Binding a helical patch on a bacterial DUF523 protein

The site on this bacterial DUF523 domain-containing protein mixes nonpolar side chains with a tyrosine and several charged residues. A binder has to cover the greasy surface without leaving polar groups buried and unpaired.

Target sequence: MDGGPIRIGVSACLLGRKVRYDGRHKHDPYLTGALGPLFEWVPVCPEVECGLPVPREAMRLVGDPAQPRLVTIDSGTDHTDRMRIWAEERLRQIESLGLRGFVLKRNSPSCGTEGVAIHDAGGRPIAHGAGCWARALAERFPGLPAVDEERLKDPAVLAWFVEGARKGAATAGRR

Starting 75-residue minibinder: DEETNRDLRKAYIYFISAYYQNNKKDIVKEFLRLLKRFARKRGMSFEELKEFLKRNVSDDAFRKMMEIVRKFGGQ

Predicted complex (target, then binder):
């Protein structure tokens, strides 16, 4: 296969890093094994990188579906601004890295590309949308291919993702 | 050329999907279809295709591709 590996951002837990709120990982052997020769993985864990510990209290999205807030489930601590400030800096770093796409952990309140539950103040789900990091990525890089790890198991989606990553604008990085 | 590289990448993607998903029938069928189309577009016989693949993918990938072709290629 000609051409070198394409640099792709990836939710760190999918590579086996123990960064989830409960201290576990969600290693996806398809990503590391089958897809490993195609991509150079650049791991990102928004929740750890923004300063939250492992283990940590589980979080959910709350409030206005157009601008949801990231809130811990039991204590109600609002981490939205911490995440936003971190994301602004991280997006600048990613821009300079020239990433060609992202693989984001399905169902994560930070990483999920779609279908993440958004709750009212009482904890009742009222809508679904993207996680806060996925939302920031899409706003900053609207042409950047982003997909969850389950969608990549469909070869048509993988083909689309690979071709989009090869042809589309990289995060407009300079190196 | 770039069209050739793109066609090969797509065939390769279906190959890895087939191999790593236990040769799921619909994925194998599409892999074989893409290989046949690739060869036909370039006027290659099957033997010429095999030599081309042997030179252009890793030895491991070639062997695995040929396993799929041998087992399912009469379809």
């Amino acid at each position: 296969m000609d051409g070198g590996p394409i640099r792709i951002g990836v939710s760190a837990c999918l590579l086996g890093r123990k960064v989830r709120y409960d201290g576990r990982h969600k290693h996806d052997p398809y990503l590391t094994g089958a897809l490993g020769p195609l991509f150079e993985w650049v791991p990102v864990c928004p929740e750890v990188e923004c300063g939250l510990p492992v283990p940590r209290e589980a979080m959910r999205l709350v409030g206005d579906p157009a601008q949801p807030r990231l809130v811990t489930i039991d204590s109600g601590t609002d981490h939205t601004d911490r995440m936003r400030i971190w994301a602004e800096e991280r997006l600048r770093q990613i821009e300079s890295l020239g990433l060609r796409g992202f693989v984001l952990k399905r169902n994560s309140p930070s990483c999920g590309t779609e279908g993440v539950a958004i709750h009212d103040a009482g904890g009742r789900p009222i809508a679904h949308g993207a996680g806060c990091w996925a939302r920031a990525l899409a706003e900053r890089f609207p042409g950047l291919p982003a997909v969850d790890e389950e969608r990549l198991k469909d070869p048509a989606v993988l083909a689309w993702f690979v071709e989009g990553a090869r042809k589309g604008a990289a995060t407009a990085g300079r190196r | 050329d770039e069209e050739t590289n793109r066609d090969l990448r797509k065939a390769y993607i279906y190959f890895i999907s087939a191999y790593y998903q236990n040769n799921k029938k619909d994925i194998v069928k599409e892999f074989l279809r893409l290989l046949k189309r690739f060869a036909r577009k370039r006027g290659m016989s099957f033997e010429e295709l095999k030599e081309f693949l042997k030179r252009n993918v890793s030895d491991d990938a070639f062997r695995k591709m040929m396993e799929i072709v041998r087992k399912f290629g009469g379809q």

All structures and outcomes here are computational predictions, with no experimental testing behind them. Each mutant is compared with the reference, the best design so far, which is initially the starting minibinder. Every substitution is in the binder.

Q: What does Arg9 to Gln, in the binder's first helix, do?

A: It is predicted to impair binding severely. Arg9 forms a salt bridge with target Glu163 and rests against target Met1 and Arg166, despite the latter's like charge. Neutral glutamine cannot keep the ion pair, which may be why the mutant has no reliable placement.

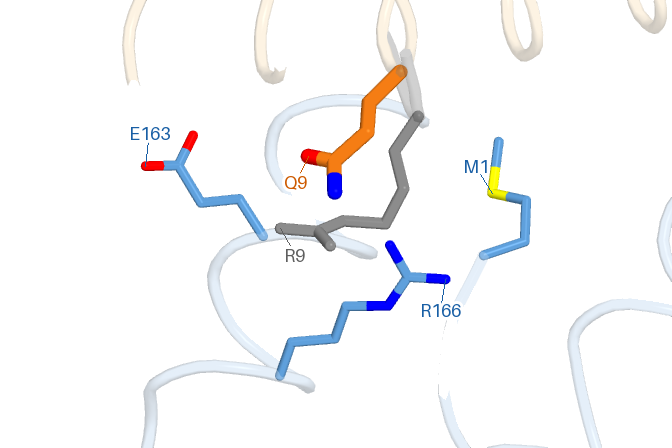
Arg9 to Gln, with the old side chain in gray, the new one in orange, and target Met1, Glu163 and Arg166 in blue. The close-ups each come from a single predicted structure, whose polar contacts are dashed; the discussion ignores those that don't recur across predictions.

Q: How does Gln21 to Glu, in the loop after that helix, fare?

A: Predicted binding is far weaker. Gln21 hydrogen-bonds to the backbone of target Lys153, whereas the mutant's position is uncertain. Glutamate has a similar shape, so its charge or its lack of a hydrogen-bond donor is the likely cause.

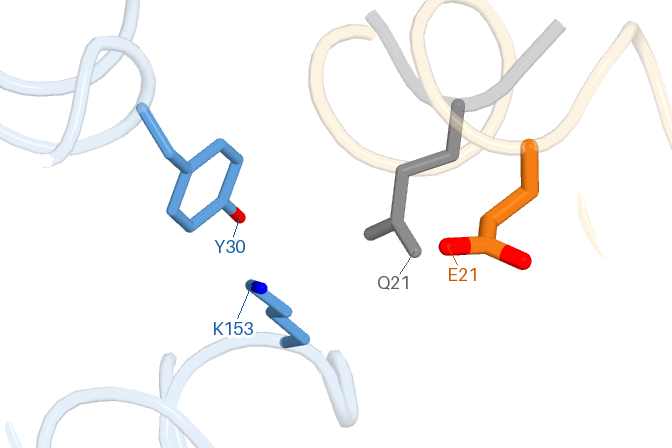
Gln21 to Glu, beside target Tyr30 and Lys153.

Q: What follows from Arg9 to Ala?

A: Computed binding goes down sharply, and no dependable complex emerges. A methyl group can neither pair with target Glu163 nor match arginine's reach toward target Met1 and Arg166, and either loss could matter.

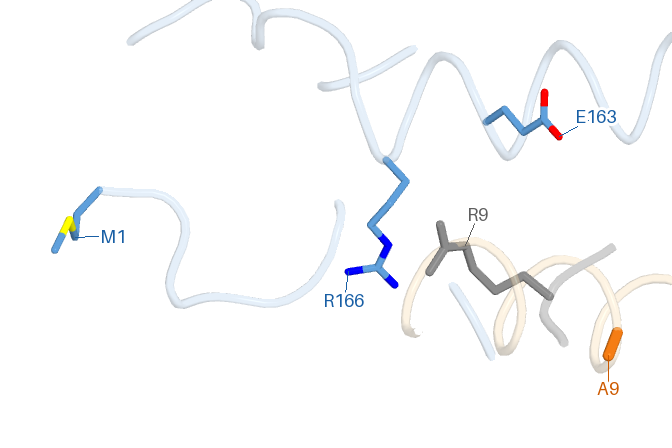
Arg9 to Ala, with target Met1, Glu163 and Arg166.

Q: How does Tyr14 to Lys, in the first helix, compare?

A: It comes out far behind in the prediction. Tyr14 lies against target Pro155, and aromatic faces generally suit proline rings. Flexible, charged lysine probably makes a poor substitute, though its own contacts cannot be established.

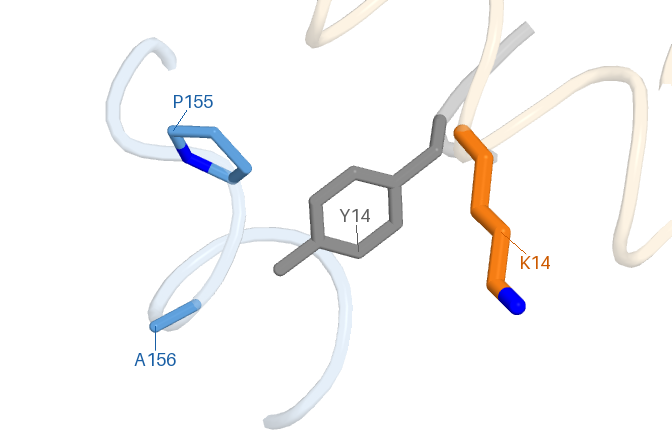
Tyr14 to Lys, near target Pro155 and Ala156.

Q: What is the effect of Ile16 to Phe, further along the helix?

A: The mutant is predicted to bind much worse. Ile16 touches target Leu38, and the larger, rigid ring may not fit there. Without a trustworthy bound structure, crowding remains an inference.

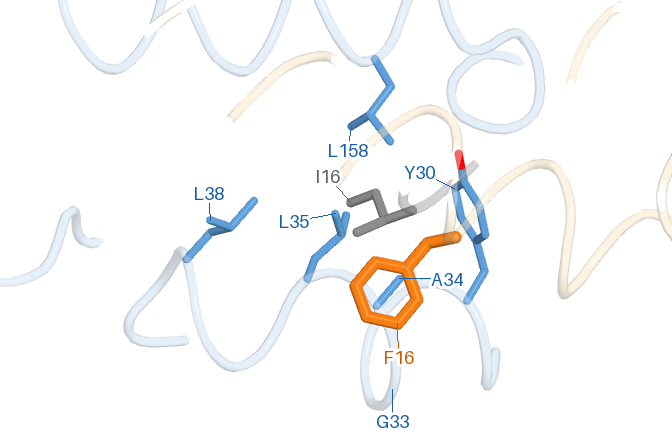
Ile16 to Phe, among target Tyr30, Gly33, Ala34, Leu35, Leu38 and Leu158.

Q: What about Arg9 to Leu?

A: Predicted binding is much weaker, with no settled arrangement on the target. Leucine supplies nonpolar bulk but no charge for target Glu163, suggesting that bulk alone cannot replace arginine.

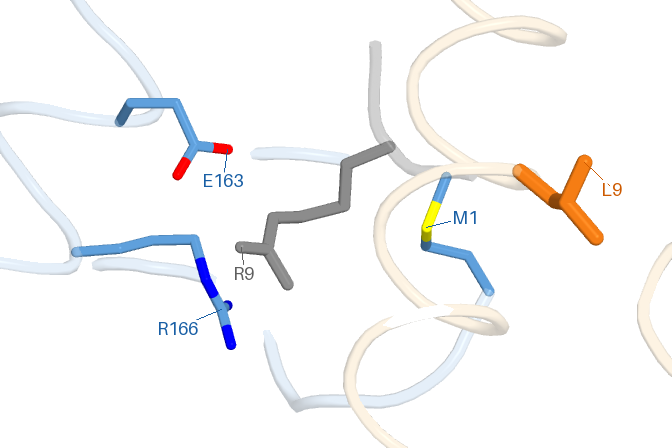
Arg9 to Leu, overlaid on the reference's pose, with target Met1, Glu163 and Arg166.

Q: What happens with Tyr20 to Met, at the end of the first helix?

A: Computed binding drops steeply. Tyr20 covers target Tyr30 and Ala34, and methionine's thin chain may be unable to replace that broad ring. The mutant cannot be positioned well enough to check.

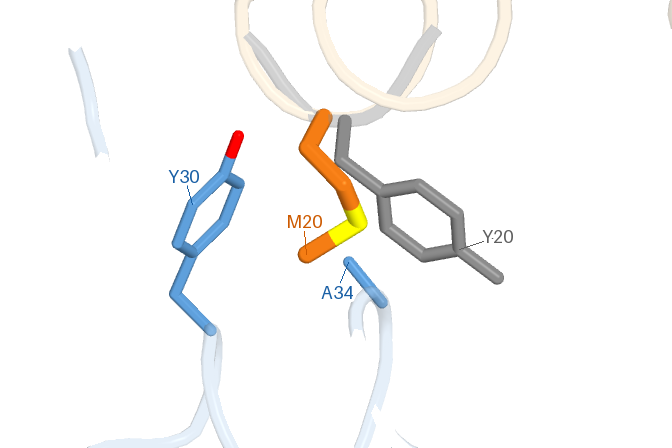
Tyr20 to Met, next to target Tyr30 and Ala34.

Q: How does Arg37 to Glu, in the second helix, fare?

A: It is predicted to improve binding, and this mutant becomes the reference. Neither side chain has a lasting contact with the target, so contacts do not explain the gain. Reversing a charge on this strongly positive helix might act indirectly.

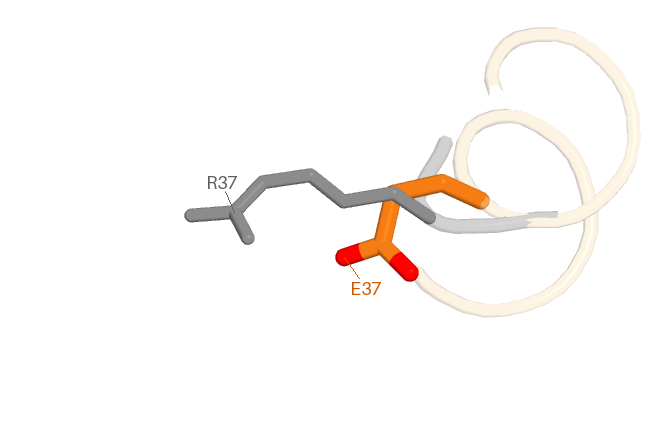
Arg37 to Glu, with no target residue near enough to draw.

Q: With Glu37 in place, what does Ile16 to Thr do?

A: Predicted binding is stronger, and the reference now carries both substitutions. In the previous reference, Ile16 only grazes target Tyr30, Ala34, Leu35, Leu38 and Leu158. Thr16 sits against Ala34 and hydrogen-bonds to its backbone. Binder Ser17 and Gln21 also settle against target Tyr30, while binder Leu8 leaves target Met1. Taken with the phenylalanine result, this suggests a tight spot that suits a small hydroxyl-bearing side chain.

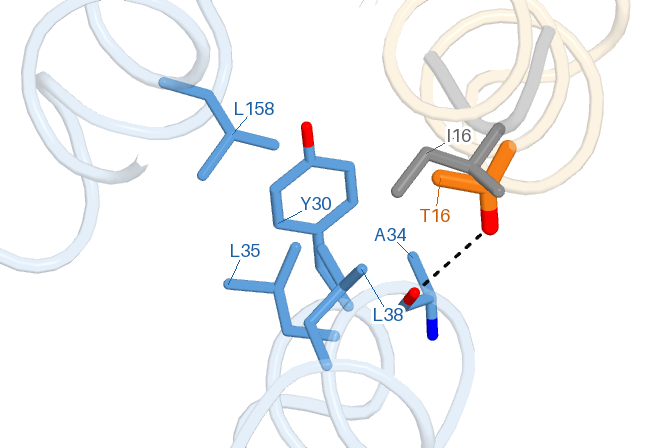
Ile16 to Thr, among target Tyr30, Ala34, Leu35, Leu38 and Leu158.

Q: How does Gln21 to Glu behave in this reference?

A: Again it is predicted to bind far worse, and its docking is unresolved. Gln21 now leans on target Tyr30 as well as bonding to the Lys153 backbone. A carboxylate is costly to strip of water, so a neutral amide plausibly fits better.

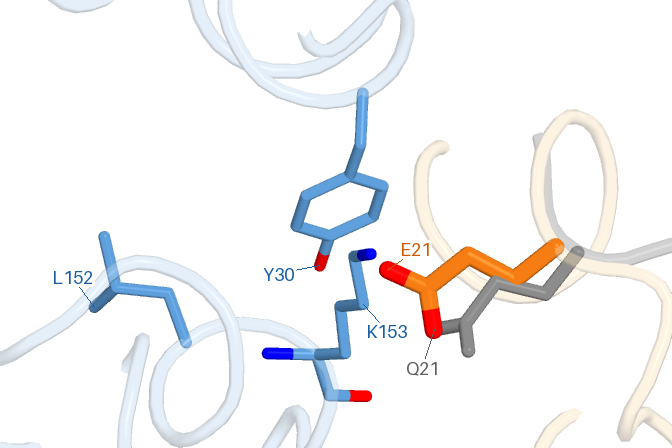
Gln21 to Glu, overlaid on the reference's pose, with target Tyr30, Leu152 and Lys153.

Q: What comes of Ser17 to Ala, in the first helix?

A: Computed binding goes down. Ser17 hydrogen-bonds to target Tyr30 and nestles against both it and Pro155, while alanine keeps only the proline contact. Binder Tyr14 and Thr16 lose their bonds to the target backbone at Ala156 and Ala34, and binder Tyr20 leaves target Gly33. Binder Leu8 regains target Met1 and binder Tyr12 bonds to the Ala34 backbone, apparently without making up the loss. The hydroxyl may help seat the whole helix.

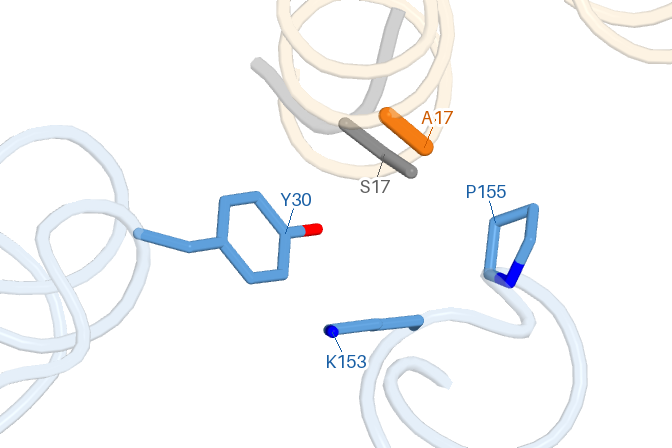
Ser17 to Ala, with target Tyr30, Lys153 and Pro155.

Q: Where does Tyr14 to Met stand against the reference?

A: It falls far behind in the prediction, with no clear binding mode. Tyr14 here both contacts target Pro155 and bonds to the Ala156 backbone. Methionine lacks the ring and the hydroxyl, so hydrophobicity alone seems insufficient.

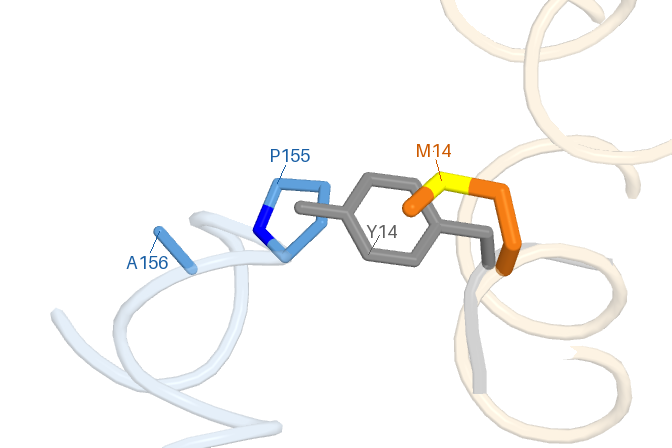
Tyr14 to Met, beside target Pro155 and Ala156.

Q: And Tyr14 to Gln?

A: This is predicted to impair binding greatly, and the mutant's contacts are undetermined. Glutamine could in principle bond to target Ala156, but offers Pro155 no aromatic face. Lysine, methionine and glutamine together point to a need for tyrosine's ring, perhaps with its hydroxyl.

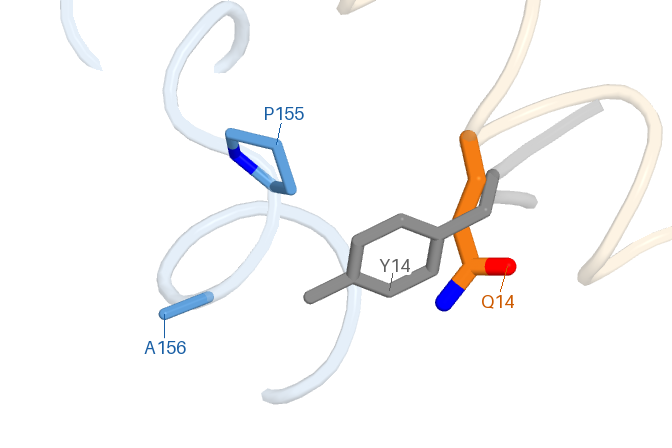
Tyr14 to Gln, beside target Pro155 and Ala156.

Q: What does Ser17 to Val do?

A: Predicted binding is far weaker, and no convincing complex forms. Like alanine, valine cannot hydrogen-bond to target Tyr30. Its branching may also crowd Tyr30 and Pro155, which would account for the larger penalty.

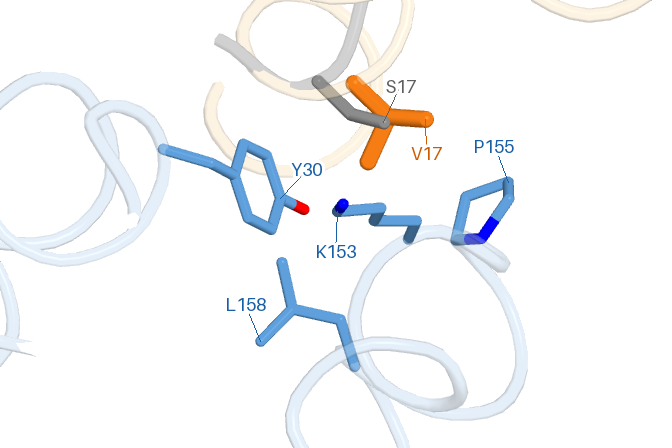
Ser17 to Val, among target Tyr30, Lys153, Pro155 and Leu158.

Q: How does Arg9 to Leu fare alongside Thr16 and Glu37?

A: Computed binding again falls sharply. This time the contacts are visible: leucine meets target Val162 and Arg166, but the salt bridge to Glu163 is gone, as are the bonds from binder Tyr14 and Thr16 to the target backbone. The ion pair appears to outweigh any repulsion between Arg9 and target Arg166.

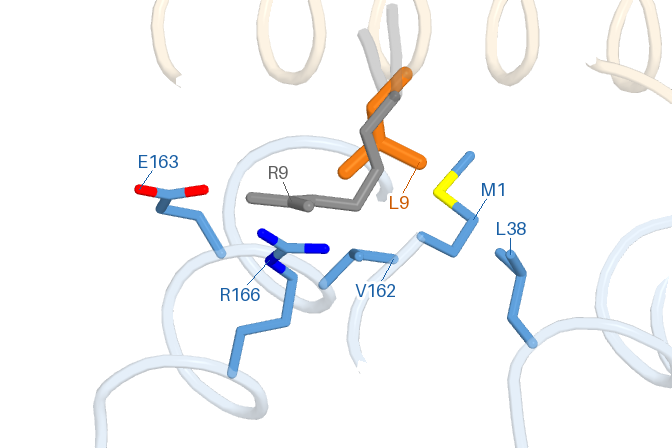
Arg9 to Leu, with target Met1, Leu38, Val162, Glu163 and Arg166.

Q: What is the result of Tyr20 to Arg?

A: The mutant is predicted to bind much worse. Tyr20 lies over target Gly33 and Ala34, whereas arginine forms a salt bridge with target Asp28 and runs along Tyr30 and Lys153. Binder Thr16 moves its hydrogen bond from target Ala34 to Tyr30, which it now rests on, and binder Tyr12 takes over the Ala34 backbone. Binder Tyr14 loses its bond to target Ala156, and binder Ser17 its snug fit against Tyr30. As with methionine, losing the flat ring seems costly, even with a new salt bridge.

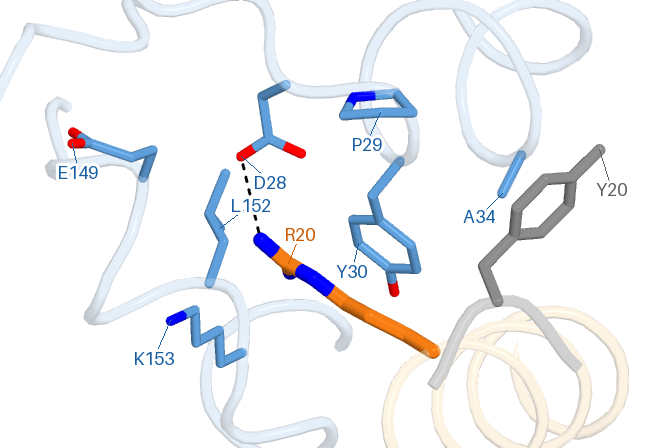
Tyr20 to Arg, with target residues including Asp28, Tyr30, Ala34 and Lys153.

Q: How does Ile13 to Leu, midway along the first helix, compare?

A: It comes out behind in the prediction. Leucine keeps isoleucine's contacts with target Leu158, Ala159 and Val162 but misses Pro155. The hydrogen bonds from binder Tyr14, Thr16 and Ser17 also vanish, suggesting that moving a branch point shifts how the helix sits.

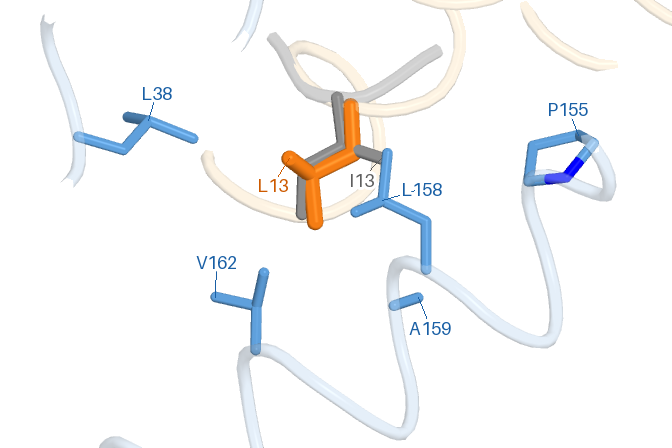
Ile13 to Leu, among target Leu38, Pro155, Leu158, Ala159 and Val162.

The best design combines Ile16 to Thr with Arg37 to Glu. It is predicted to bind far better than the starting minibinder, through a confidently modelled interface.

Final sequence: DEETNRDLRKAYIYFTSAYYQNNKKDIVKEFLRLLKEFARKRGMSFEELKEFLKRNVSDDAFRKMMEIVRKFGGQ

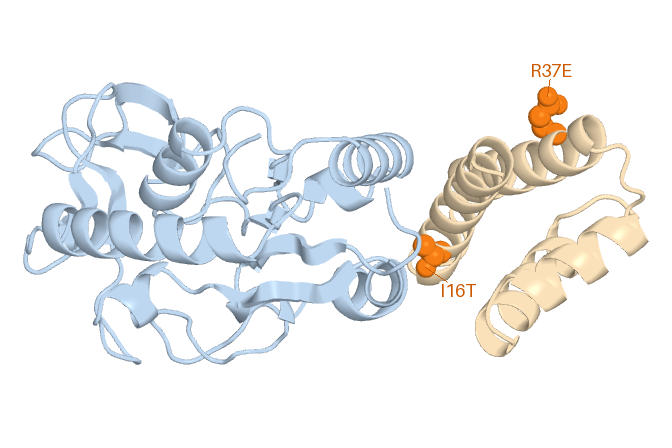
The final complex, with the target pale blue, the binder pale orange, and the substituted Thr16 and Glu37 side chains as orange spheres.

The predictions favor a binder whose first helix carries the interface with closely fitted side chains. Ile13 supplies a branched nonpolar group for target Pro155, Leu158, Ala159 and Val162. Tyrosine is preferred at position 14, against target Pro155 and Ala156, and at position 20, over target Gly33 and Ala34. Binder Tyr12 and Ile27 add contacts with target Leu38 and Pro155, respectively, though neither is varied here.

Among the polar positions, they favor positive Arg9 opposite target Glu163, small hydroxyl-bearing Thr16 and Ser17 for the target's Ala34 backbone and Tyr30, and neutral Gln21 for its Lys153 backbone. Away from the interface, glutamate is preferred to arginine at binder position 37. They argue against removing the charge at 9, adding bulk at 16 or 17, dropping the hydroxyl at 17, giving up the rings at 14 or 20, moving the branch at 13, or placing an acid at 21.